Nanobody variants against acyl-CoA thioester hydrolase

The target was acyl-CoA thioester hydrolase: MTSTAIPHSFPIGIDPADIDFMGHVNNASYLKWVQAAVISHWQRLAPADAVASHLWVALKHEITYRKPAFLDDEVIATVLLEKVQGARAFYETIIRRGEDVLAEVRSSWCCLDAETLRPARLTDSVIEHFYPPRD

The starting nanobody, numbered sequentially along its chain, was: EVQLVESGGGVVQPGGSLRLSCAASGFTISNQDMYWYRQAAGIERELIASIGLGNPTYYVDSVKGRFTISRDNSENTMYLQMNSLRAEDTGLYYCAATLFTGGGIYDFYWGQGTLVTVSS

All structures and binding outcomes below were predicted, and none rests on experimental affinity measurements.

Round 1 tested Y35W in CDR1, where the binder's Tyr35 lay against target Ile6 and Pro7 and hydrogen-bonded to the Pro7 backbone. Predicted affinity was lower than for the starting design, which remained the reference. The variant could not be placed reliably on the target; the larger indole, lacking a hydroxyl, may have been unable to reproduce that bond.

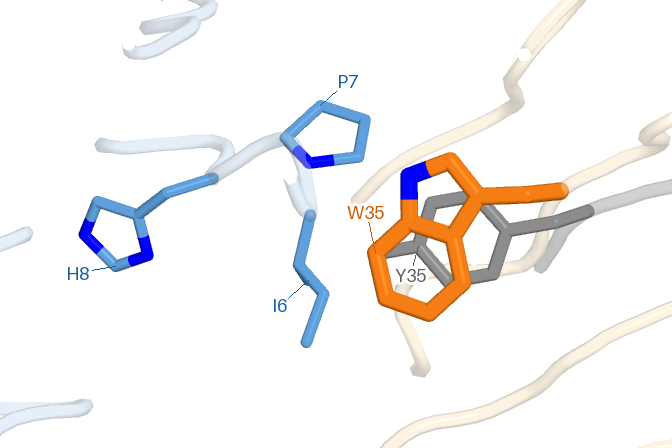
Y35W, with the old side chain in gray, the new one in orange and target Ile6, Pro7 and His8 in blue. Here and below, any dashes link polar atoms that lie close in one sampled model; the description keeps to bonds found in a majority of the models.

In round 2, L53W replaced a CDR2 leucine that touched target Pro11 and Ile76. Computed binding went down. No dependable model of the complex emerged, but tryptophan was possibly too bulky for this nonpolar patch.

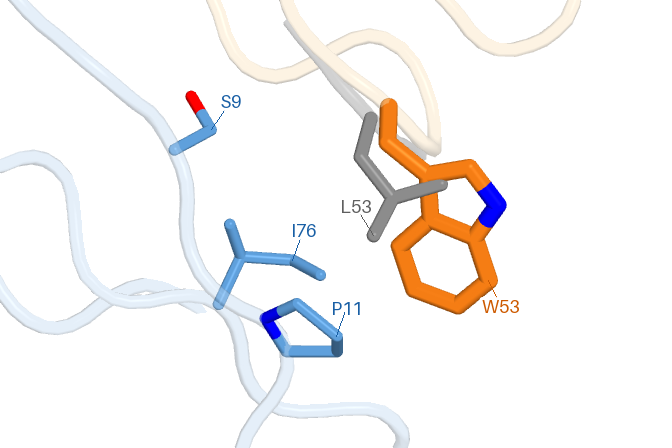
L53W beside target Ser9, Pro11 and Ile76.

Round 3 introduced D33H in CDR1. The aspartate had rested against target His8 and hydrogen-bonded to both the backbone and side chain of Ser9. The variant was predicted to bind worse. Its position was uncertain, though an imidazole ring would probably substitute poorly for a compact carboxylate that accepts hydrogen bonds.

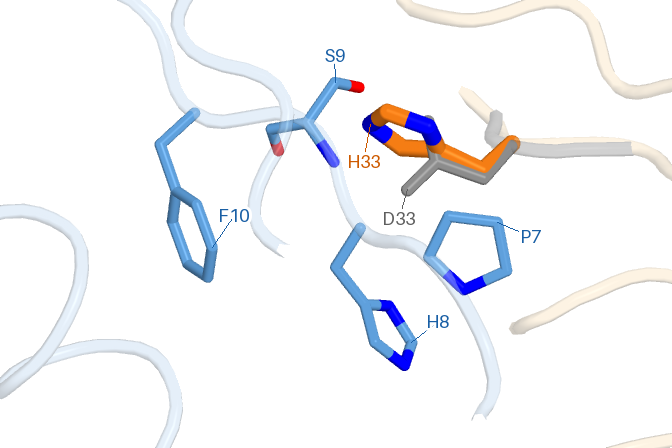
D33H superimposed on the reference pose, with target Pro7, His8, Ser9 and Phe10.

Round 4 made the change I105D in CDR3, at an isoleucine that only grazed target Arg44. Predicted affinity was higher, and this variant became the reference. Asp105 had no persistent partner on the target. Elsewhere, binder Tyr58 reached target Thr78 and binder Phe100 reached Leu45, while binder Asp33 lost a hydrogen bond to Ser9 and binder Leu53 left Pro11 and Ile76. These mixed shifts did not explain the gain.

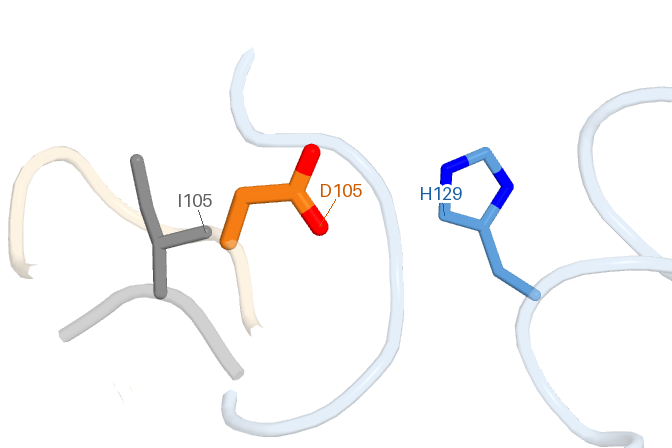
I105D near target His129, with the earlier binder overlaid on the new pose.

Round 5 combined two changes, D33M/Y106R. In the reference, binder Asp33 only brushed target Ser9, whereas Tyr106 of CDR3 contacted target Ile6 and Leu45 and hydrogen-bonded to the His129 backbone. Computed binding went down sharply. The complex had no well-defined arrangement. Loss of the carboxylate or a charge placed among nonpolar residues could have been responsible, but the effects could not be separated.

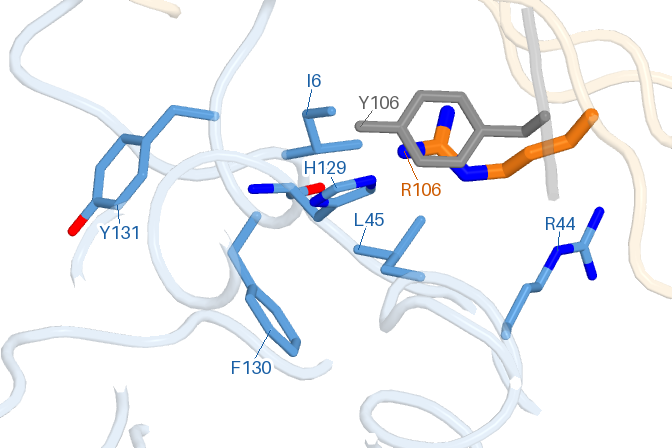
Y106R superimposed on the reference pose, with target Ile6, Arg44, Leu45 and His129.

In round 6, Y106M alone replaced the tyrosine that spanned target Ile6, Leu45 and His129. The change was predicted to impair binding. Met106 kept Leu45 and touched target His8, but gave up Ile6 and the backbone hydrogen bond. Other contacts also shifted, including a new salt bridge from binder Glu44 to target Arg134. A flexible nonpolar chain apparently replaced only part of what the aromatic side chain supplied.

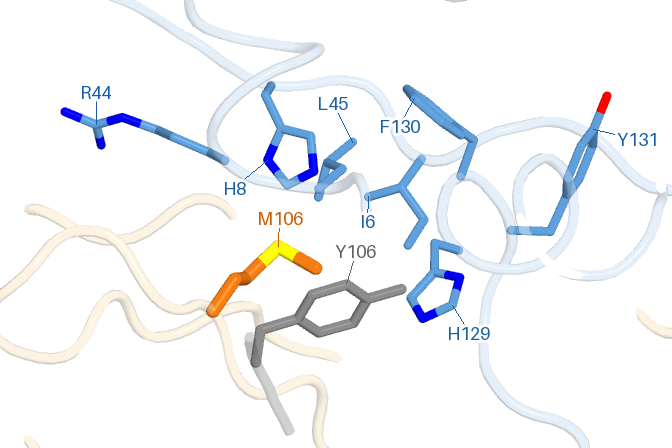
Y106M among target Ile6, His8, Arg44, Leu45 and His129.

Round 7 tested Y106V at the same tyrosine, again between target Ile6, Leu45 and His129. Predicted affinity was much lower. No trustworthy pose was obtained; short, branched valine probably could not cover the site, and its side chain cannot form a hydrogen bond.

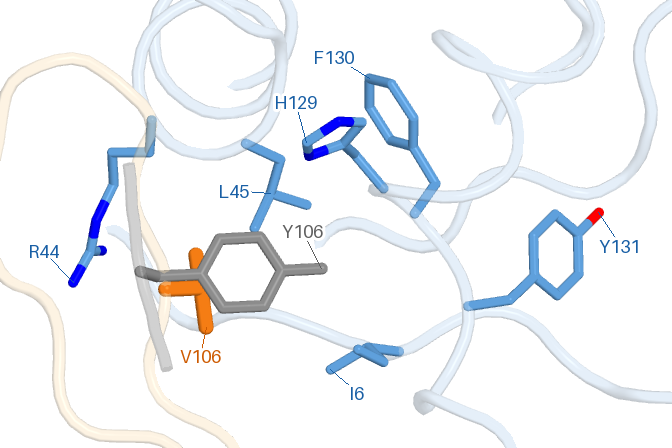
Y106V with target Ile6, Arg44, Leu45 and His129.

Round 8 applied D33Q to the CDR1 aspartate, which lay in marginal contact with target Ser9. This variant was predicted to bind far worse, and its placement was unresolved. So light a contact did not account for the size of the loss. Together with the histidine result, it suggested that the position needed aspartate's negative charge, its short reach or both.

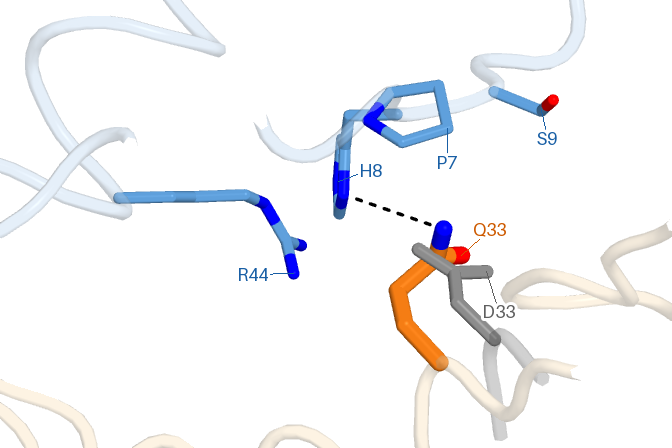
D33Q near target Pro7, His8, Ser9 and Arg44.

In round 9, P56L replaced a CDR2 proline that sat against target Ile76. Computed binding went up, and the change joined I105D in the reference. Leu56 retained Ile76 and extended to target Arg96 and Gly98. Binder Asp33 and the Leu53 backbone also gained hydrogen bonds to target Ser9, although binder Tyr58 left Thr78. The longer side chain may have helped directly, or removing proline's constraint may have let the loop settle.

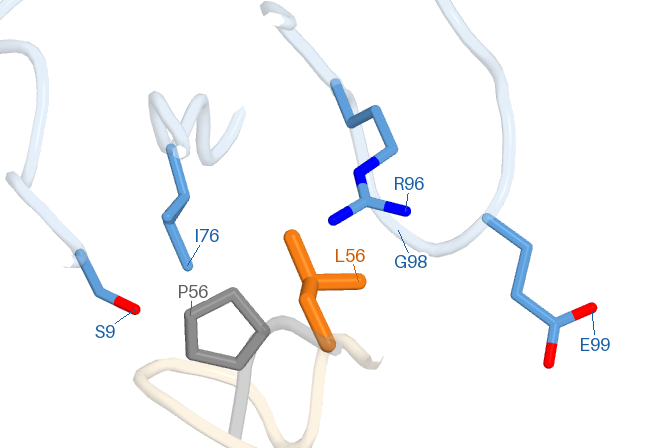
P56L with target Ser9, Ile76, Arg96 and Gly98.

Round 10 introduced Y58L, also in CDR2, where the tyrosine leaned on target Leu80. It was predicted to improve binding and was carried forward. Leu58 contacted target Met1 and Pro7 instead, and binder Val60 also met Met1. A smaller aliphatic side chain plausibly fitted better beside the target's N-terminal segment.

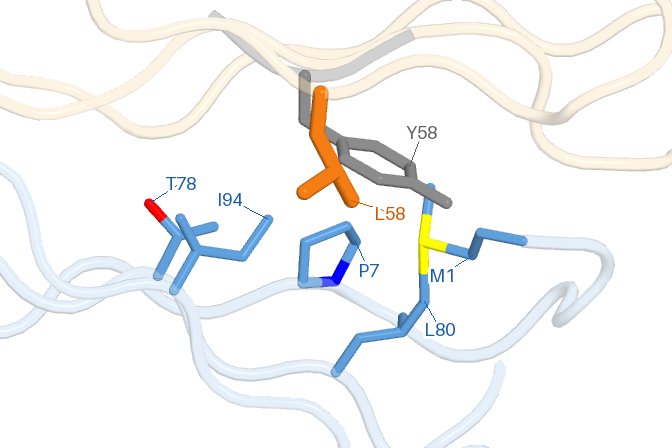
Y58L among target Met1, Pro7, Thr78, Leu80 and Ile94.

Round 11 paired changes in two loops, L56A/Y106W. Binder Leu56 had touched target Ile76, Arg96 and Gly98, and binder Tyr106 had contacted Ile6 and Leu45 while bonding to the His129 backbone. Predicted affinity was higher, so both changes entered the reference. Ala56 kept only Ile76, and Trp106 lay against Ile6, Leu45 and His129 without the hydrogen bond. Framework residues Glu44 and Leu47 gained hydrogen bonds to target Ser3 and Thr4, respectively, and binder Leu58 exchanged Pro7 for Thr78. Binder Glu44 lost a salt bridge to Arg134, and binder Val60 parted from Met1. The broader indole may have covered its site better, but neither change was tested alone.

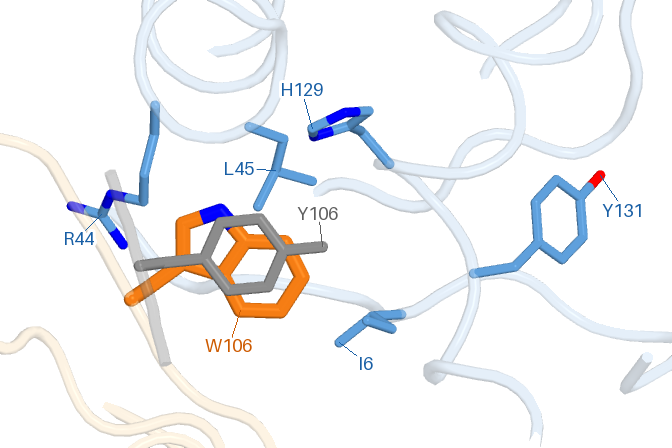
Y106W beside target Ile6, Arg44, Leu45, His129 and Tyr131.

Round 12 tested L53Y. By then this CDR2 leucine lay along target Ser9, Phe10, Pro11 and Ile76, with its backbone hydrogen-bonded to Ser9. The variant was predicted to bind worse. Tyr53 lost that bond and the Phe10 contact, and binder Asp33 also lost a hydrogen bond to Ser9. As with tryptophan, an aromatic ring seemed too large here, perhaps displacing the neighboring polar groups.

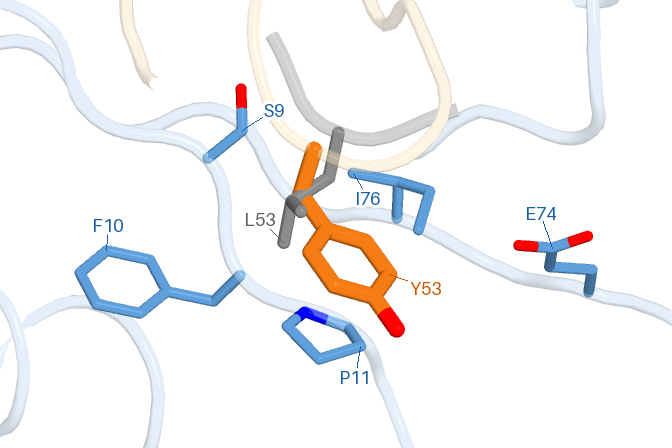
L53Y with target Ser9, Phe10, Pro11, Glu74 and Ile76.

In round 13, A56K replaced the binder alanine that touched target Ile76. Computed binding went down steeply. Lys56 reached target Ile76, Arg96 and Gly98, as leucine had, while the framework hydrogen bonds to target Ser3 and Thr4 disappeared amid other shifts. Because leucine had been favorable with the same partners, repulsion between the lysine and Arg96 was a likelier cause than size alone.

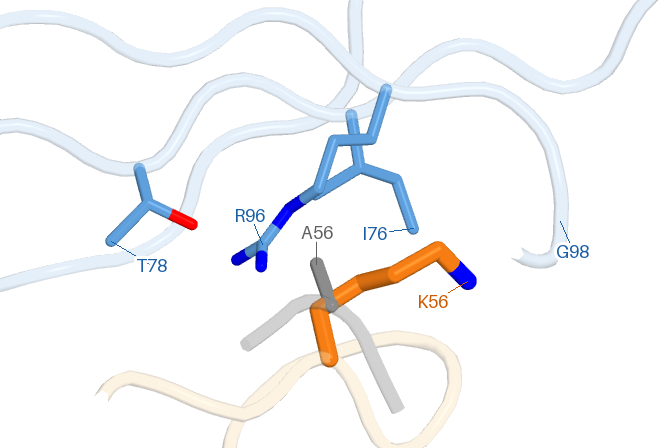
A56K near target Ile76, Thr78, Arg96 and Gly98.

Round 14 made the change F100L in CDR3, where the phenyl ring rested on target His8 and Arg44. Predicted affinity was essentially unchanged, and the reference kept Phe100. Leu100 made no lasting target contact. Among other rearrangements, binder Trp106 moved from Ile6 and Leu45 to Arg44, and binder Trp110 gained a hydrogen bond to the target's Pro133 backbone. Either the ring contributed little or these adjustments offset its removal.

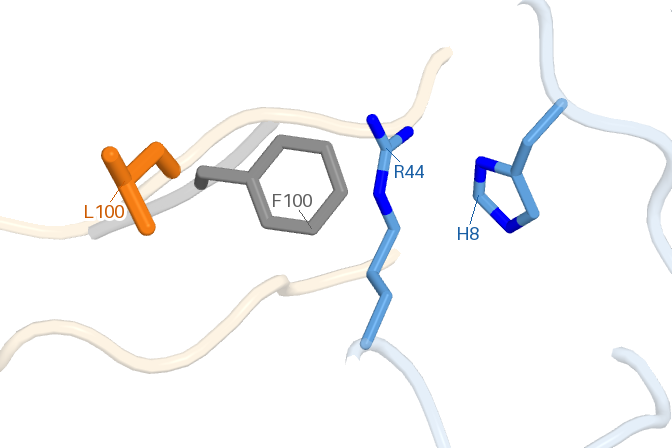
F100L beside target His8 and Arg44.

Round 15 tested G52Y/F108L. Gly52 in CDR2 scarcely reached target Ser9, while Phe108 in CDR3 nestled against target Ile6, Pro132 and Pro133. The pair was predicted to impair binding severely. With no reliable pose, the cause remained open: tyrosine may have crowded the space near Ser9, leucine may have covered the prolines poorly, or both.

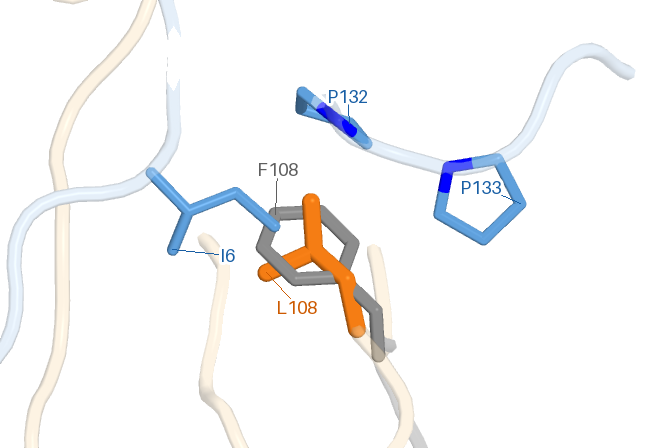
F108L superimposed on the reference pose, with target Ile6, Pro132 and Pro133.

The best design overall was that of round 11. It differed from the start by P56A/Y58L/I105D/Y106W and was predicted to bind far better, with a confidently modelled interface.

Its sequence was: EVQLVESGGGVVQPGGSLRLSCAASGFTISNQDMYWYRQAAGIERELIASIGLGNATLYVDSVKGRFTISRDNSENTMYLQMNSLRAEDTGLYYCAATLFTGGGDWDFYWGQGTLVTVSS

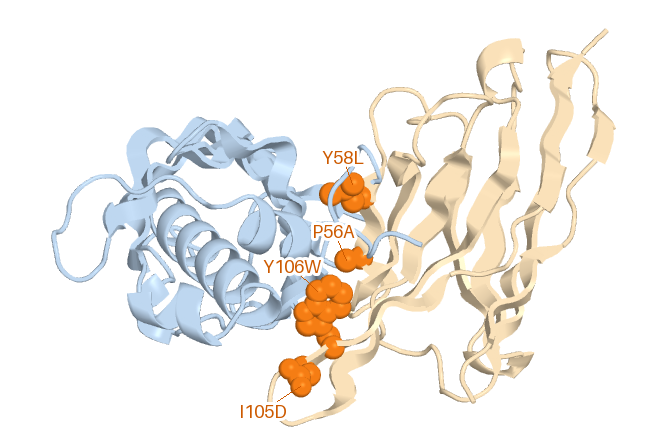
The final complex, with the target in pale blue, the binder in pale orange and the side chains of P56A/Y58L/I105D/Y106W as orange spheres.

Taken together, the predictions favored a binder that followed the target's N-terminal segment with closely fitted polar groups. Aspartate was preferred at binder position 33, where in the final model it hydrogen-bonded to target His8 and Ser9 and formed a salt bridge with Arg44. Tyrosine at 35 bonded to the target's Pro7 backbone, and framework residues 37, 44, 45 and 47 added hydrogen bonds along target Ser3 to Ala5.

Around these bonds, the models favored aliphatic side chains in CDR2: leucine at 53 against target Pro11 and Ile76, alanine or leucine at 56, and leucine at 58 against target Thr78 and Leu80. In CDR3 they favored a large aromatic at 106, facing target Ile6, Leu45 and His129, and aspartate over isoleucine at 105, while position 100 tolerated leucine. Binder Phe108 and Trp110 covered target Pro132, although their individual importance was not established. The changes to avoid, on these predictions, were histidine or glutamine at 33, tryptophan at 35, bulky aromatics at 53, a positive charge at 56 beside target Arg96, and loss of the aromatic ring at 106.